# A nanobody against the helices and strands of a NIPSNAP domain

The site on this bacterial NIPSNAP domain-containing protein posed a mixed chemical problem. Its helices and strands carried aromatic and aliphatic side chains among charged and polar ones, so a binder had to cover greasy surface without leaving buried polar groups unpaired.

Target sequence: MIYLHVTVKVQRGKMKEWTKIFEEKLLPAMNKHGQRLIGAWKTSVGPYDEVIDLYAFEDFTEFQKIREKLFNDPQIQEWLPKIYEITGPEESKILTPLGYGELTS

Starting nanobody (VHH): QVQLQESGGGSVQAGGSLRLSCVASGSISSILFMDWYRQAPGKQRELVAGITSDGETYYGDFVKGRFTISRDNAKNTVYLQMDSLKPEDTAVYYCAAQTNFRGFMGRVYWGHGTQVTVSS

Co-folded model of the target and the binder:
């Protein structure tokens, strides 16, 4: 397993709009193509207007296939301009398990 | 935009070696990692090798220790050293750059490909 860790910066005042778009438009497209959301969190203590997402992939081949399908998904493309408008630059990391904790493999 | 340029392909006898290079230019700060794929006529494109930003490498199962990926960050270049080449390795080899775009998806940039031909 490999994991994609994402920090999303949501424009001030747009958190409710972001979570609505994510749940109603983005997540169905992810499920359609097999991008597995492990969890999504809002930072309640720390930086404001921040969301953390964690995704799981079997390996780098699956990662590439799924990510390319998502980029080409018509629903993703339809909502992309709005996503770009209400979010700022994000940070992404590819993580590999250390072999301990609840997500060990 | 990211642009990728492959080089180093050619013809070689079975058992021989080749070194492929891929140079990245443009918006290179958006690149998460780079990898190599190959495609033979009538076949699906398949992973050959990749390297992460901390230097971890991964390979397709068919490689079996014959290929080595490396990079030169100062030149924004990845290399694929291919040893003990077999006729079955004949394919177009593509460099790919995996980028992040708005957190939940990425865009893959592909080079034009470089031909590798291995004769018996």
């Amino acid at each position: 397993m490999i994991y994609l860790h994402v920090t999303v910066k949501v424009q001030r005042g747009k958190m409710k709009e972001w979570t609505k778009i994510f749940e109603e438009k983005l997540l169905p497209a992810m499920n359609k193509h097999g991008q597995r959301l492990i969890g999504a969190w809002k930072t309640s203590v720390g930086p404001y207007d921040e969301v953390i997402d964690l995704y799981a992939f079997e390996d780098f081949t699956e990662f590439q296939k799924i990510r390319e399908k998502l980029f080409n998904d018509p629903q993703i493309q339809e909502w992309l301009p709005k996503i770009y408008e209400i979010t700022g630059p994000e940070e992404s990391k590819i993580l590999t398990p250390l072999g301990y904790g609840e997500l060990t493999s | 935009q990211v642009q990728l340029q492959e080089s180093g392909g050619g013809s070689v006898q079975a058992g021989g070696s080749l070194r492929l290079s891929c140079v990245a230019s443009g918006s290179i700060s958006s690149i998460l990692f780079m990898d190599w794929y190959r495609q033979a006529p009538g076949k699906q494109r398949e992973l050959v090798a990749g390297i992460t930003s901390d230097g971890e490498t991964y390979y397709g199962d068919f490689v079996k220790g014959r290929f080595t990926i490396s990079r030169d960050n100062a030149k924004n270049t990845v290399y694929l050293q291919m040893d003990s080449l077999k006729p079955e390795d004949t394919a177009v080899y593509y460099c790919a750059a995996q980028t992040n775009f708005r957190g939940f998806m990425g865009r893959v940039y592909w080079g034009h490909g470089t031909q590798v031909t291995v004769s018996s």

All structures and binding outcomes described here were computed, not measured. Residues are numbered sequentially along each chain, not by an antibody scheme. Each variant was made from, and compared with, the best design so far, called the template.

## CDR3 and CDR1

The variant F33R+G103A+V108P was expected to reduce affinity. In the template, F33 of CDR1 lay against target F60, F63 and I94. In CDR3, the G103 backbone hydrogen-bonded to target E90, and V108 grazed target Q64. The variant could not be placed reliably, and no single mutation could be blamed.

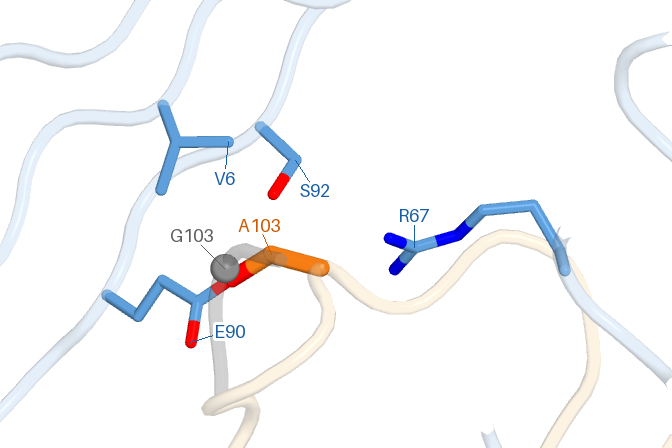
G103A with target V6, R67, E90 and S92, showing the old residue in gray, the new in orange and the target's in blue. Throughout, dashed lines are the polar contacts of just the one model drawn; some don't hold up in repeat predictions, and the text doesn't count them.

T99D+F104Q was less likely to bind, by the model. Binder T99 had only brushed target R67, but F104 had nestled among target L26, M30, Y55 and I76, its backbone bonded to Q35. No dependable pose emerged. A polar amide probably suited that hydrophobic pocket poorly, although the added charge at 99 may also have mattered.

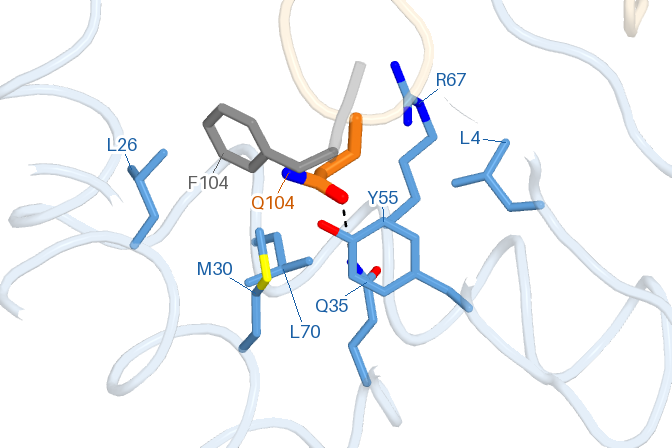
F104Q among target L26, M30, Q35 and Y55.

R107L left predicted affinity about unchanged and was not kept. The CDR3 arginine had rested on target F71, whereas leucine found no lasting partner. Elsewhere, the backbone of binder Y59 gained a hydrogen bond to target T61, and binder N100 lost its bond to target S92.

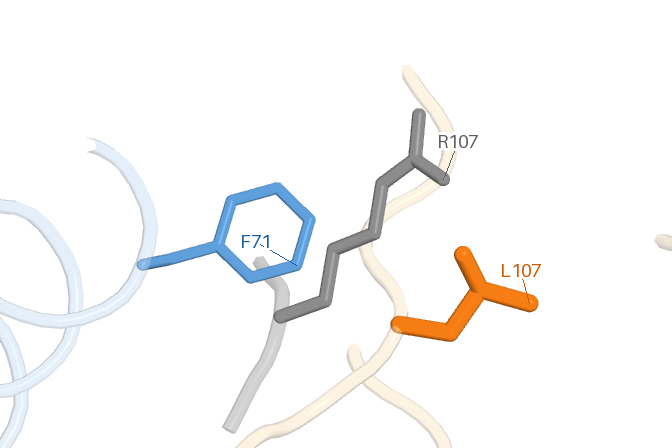
R107L beside target F71.

For F33H+N100E, the model predicted reduced affinity. Binder F33 had covered target F60, F63 and I94, and N100 had hydrogen-bonded to target S92. The new contacts could not be established. Either a more polar ring on that greasy patch or a carboxylate near target E90 might have been unfavorable.

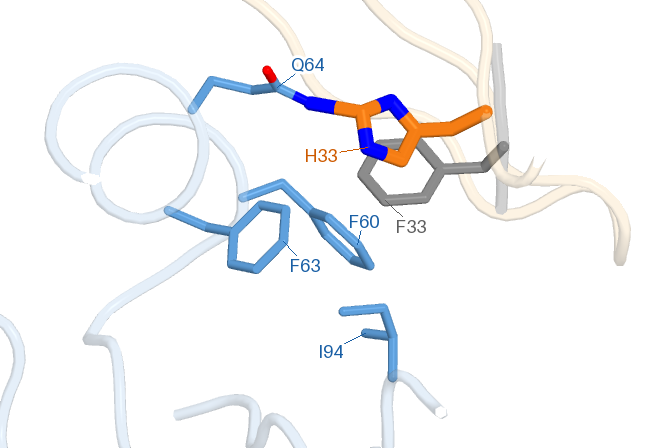
F33H with target F60, F63, Q64 and I94.

R107I was about as likely to bind as the template, by the model, and was also dropped. Like leucine, isoleucine gave up target F71. Binder F33 picked up target Q64, while binder N100, R102 and M105 lost interactions with target S92, E90 and I76, respectively. Both replacements suggested that the arginine at 107 was dispensable.

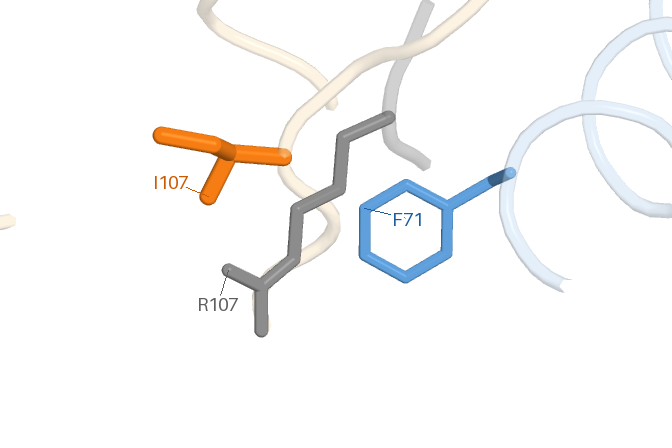
R107I beside target F71.

## CDR3 between the target's strands and helices

F101L was expected to enhance affinity and became the template. The phenylalanine had leaned on helix residue L80 of the target, but leucine lay against strand residues S92, K93 and I94. The smaller, branched side chain apparently fitted the strand well enough to outweigh some losses: binder F33 left target I94, and binder R102 lost hydrogen bonds to target G88 and E90.

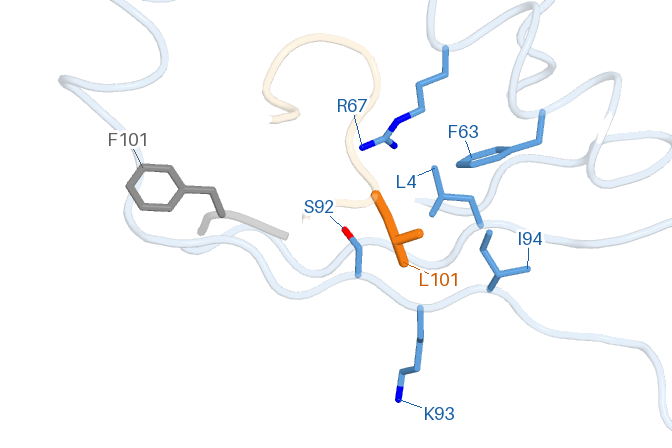
F101L near target S92, K93 and I94, with the old binder laid onto the new pose.

F33L+Q98H+F104M made binding less likely, by the model. In the template, F33 touched target F60 and F63, Q98 hydrogen-bonded to target Q64 and R67, and F104 met target L26, M30 and I76. Without a trustworthy pose, the loss of the phenyl rings could not be separated from that of the amide.

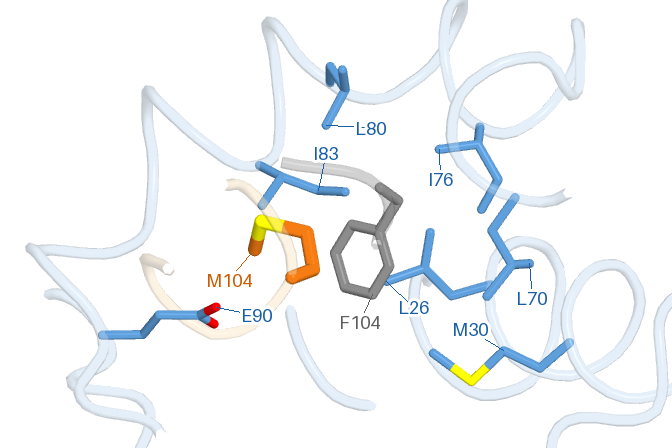
F104M near target L26, M30 and I76, with the variant laid onto the earlier design's pose.

Enhanced affinity was predicted for G103A+V108Y, and both mutations were carried forward. Glycine had only skimmed target R67, whereas alanine touched target V6 and made backbone hydrogen bonds to Q35 and E90. Tyrosine reached target F71, where valine had lacked a steady partner. The backbones of binder L101 and R102 also gained bonds to target S92 and R67. G103A had earlier appeared in a poorer variant, so its companions or the changed template presumably made the difference.

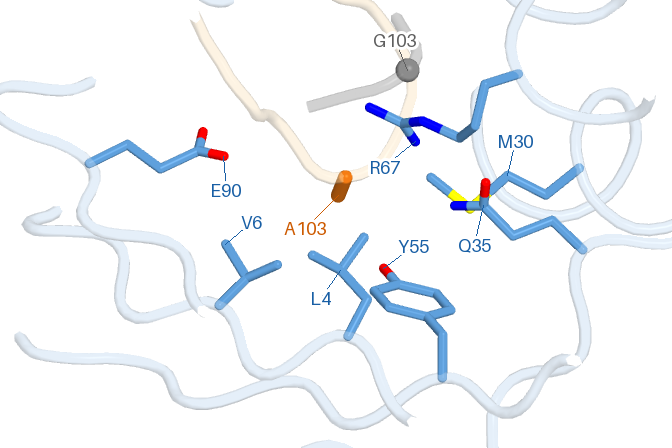
G103A near target V6, Q35, R67 and E90, with the old binder laid onto the new pose.

## The helix bearing target Q64, and the hydrophobic pocket

Y58N was expected to reduce affinity sharply. This CDR2 tyrosine had lain against target F60 and Q64 and hydrogen-bonded to the latter. The variant had no credible pose. Asparagine can form hydrogen bonds too, but probably lacked the ring's reach and surface.

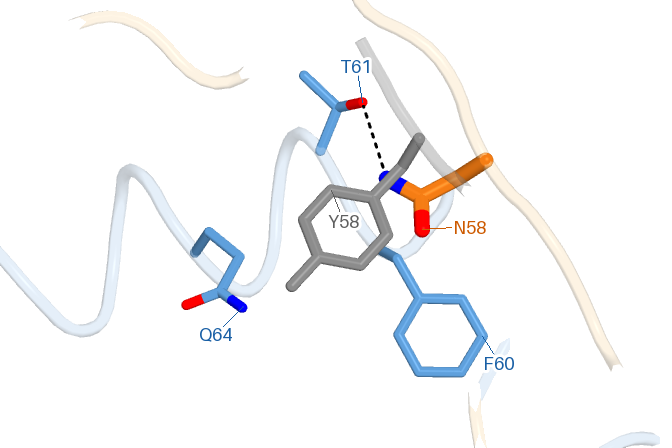
Y58N with target F60, T61 and Q64.

By the model, E56D+F104L was less likely to bind. Either acid at CDR2 position 56 touched target F60. Leucine at 104 retained target L26 and I76 but lost M30, suggesting an underfilled pocket, although that mutation was not tested alone.

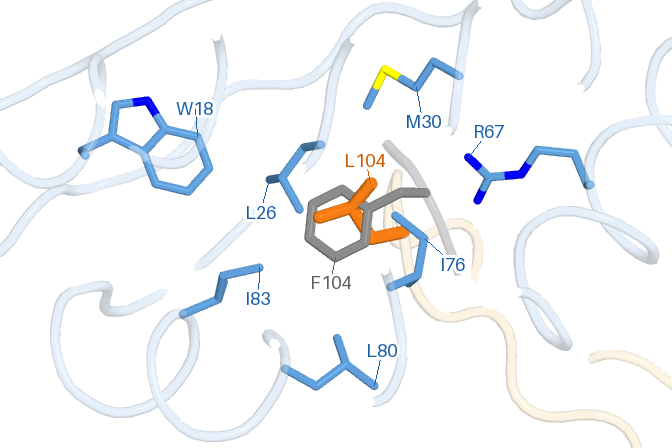
F104L among target L26, M30 and I76.

A large drop in predicted affinity followed Q98L, at the base of CDR3. Glutamine's hydrogen bond to target Q64 gave way to leucine resting on target R67. Binder R102 and A103 lost their contacts with target Y84 and V6. Binder Y108 gained a bond to Q64, apparently too little to compensate. The glutamine may have helped position the whole loop.

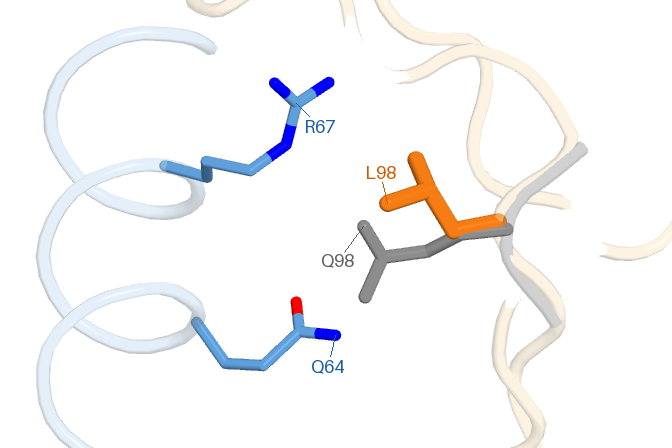
Q98L with target Q64 and R67.

Y59G+F104Y was expected to reduce affinity. Glycine preserved the backbone bond from CDR2 to target T61, and tyrosine at 104 added target W18 and I83 to the existing pocket contacts. However, binder D61 lost its salt bridge to target K65, and A103 left target V6. Burying a hydroxyl or loosening CDR2 could have cost more than the wider contact returned.

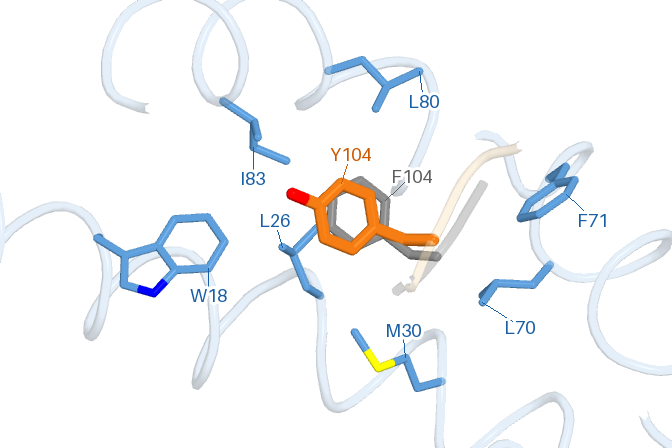
F104Y among target W18, L26, M30 and I83.

## The loops around target F60, R67 and E90

F33V+R102D was far less likely to bind, by the model. Binder F33 had covered target F60, F63 and Q64. R102 had touched target Y84, formed a salt bridge with E90 and bonded through its backbone to R67. The variant's placement was uncertain, but repulsion between aspartate and E90 was plausible, as was a cost for removing the ring at 33.

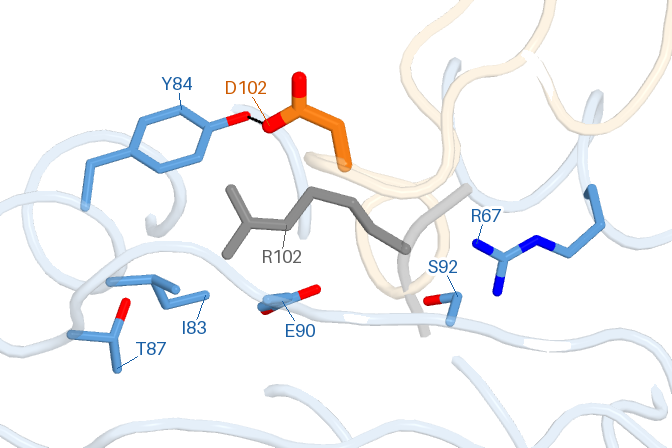
R102D with target R67, Y84 and E90.

M34T+M105F+G106S was expected to enhance affinity and became the template. Neither residue at CDR1 position 34 held steady contact with the target. In CDR3, M105 had touched target F71, L80 and Y84; phenylalanine kept L80 and added a backbone bond to R67. Serine at 106 settled against target F71, which glycine had hardly reached. Binder L101 lost target F63 and its backbone bond to S92. The loop may have seated better, but no mutation could be credited alone.

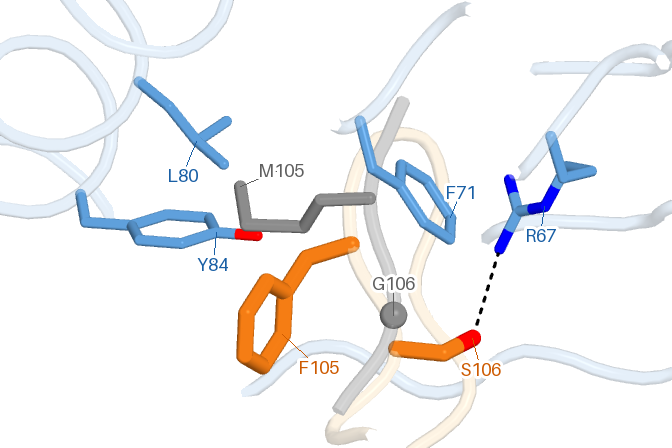
M105F+G106S with target R67, F71, L80 and Y84.

R102I lowered the modelled likelihood of binding. Isoleucine kept arginine's contacts with target R67, Y84 and E90, while binder L47 reached target Q64 and L101 regained its bond to target S92. These contacts did not explain the result, though losing a positive charge near E90 might have contributed.

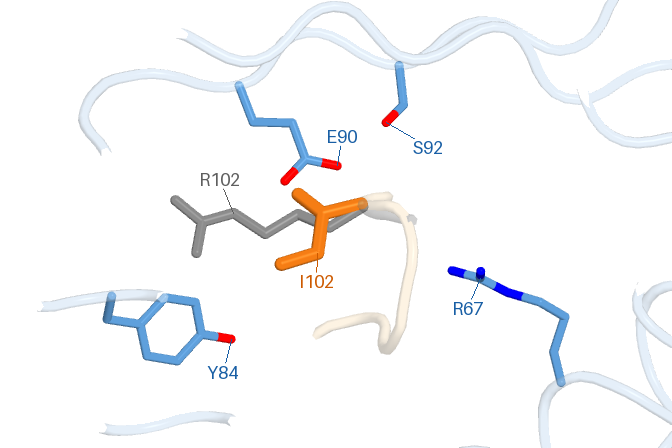
R102I with target R67, Y84, E90 and S92.

With L32D+E56D, affinity was expected to rise, and both mutations were kept. CDR1 position 32 had no stable target partner before or after, and position 56 stayed on target F60. Framework L47 gained contact with target Q64, but that had also happened with R102I, so the contacts left the improvement unexplained.

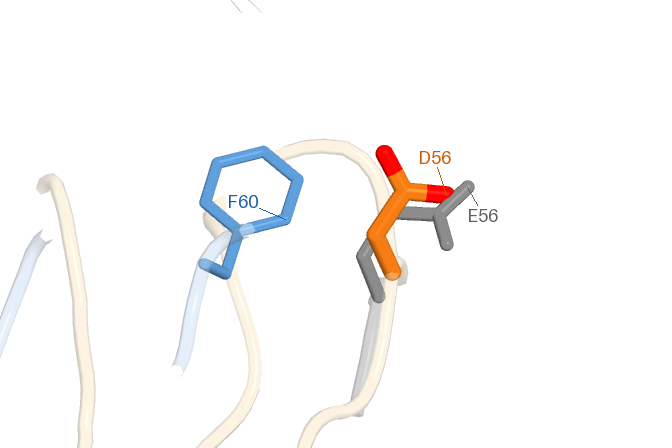
E56D beside target F60.

## The whole interface

The best design carried L32D+M34T+E56D+F101L+G103A+M105F+G106S+V108Y. By the model, it was far more likely to bind than the starting nanobody, and its interface was predicted with confidence.

Final sequence: QVQLQESGGGSVQAGGSLRLSCVASGSISSIDFTDWYRQAPGKQRELVAGITSDGDTYYGDFVKGRFTISRDNAKNTVYLQMDSLKPEDTAVYYCAAQTNLRAFFSRYYWGHGTQVTVSS

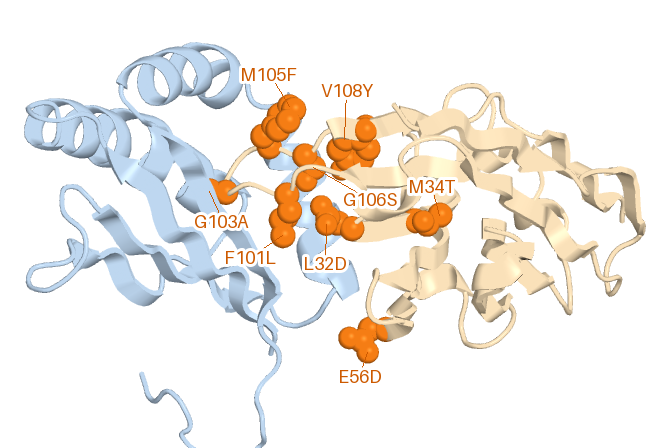
The final complex, with the target pale blue, the binder pale orange and side chains that differ from the start as orange spheres.

The predictions favored a CDR3 that combined hydrophobic fit with backbone hydrogen bonds to target R67 and E90. They preferred leucine at 101 against the target's strands, phenylalanine at 104 in the pocket of target F22, L26, M30, I76 and L80, glutamine at 98 bonded to target Q64, and arginine at 102 near target E90. Binder A103 on target V6, F105 beside target R67, and S106 and Y108 on target F71 were favored only as parts of combinations.

Outside CDR3, the favored design kept aromatic F33 and Y58 over target F60, with framework R45 and D61 paired to target E68 and K65. Position 107 tolerated aliphatic replacements. Single mutations argued against asparagine at 58, leucine at 98 and isoleucine at 102. The predictions also discouraged an acid at 102 and every tested replacement of F33 or F104, though those were seen only alongside other mutations.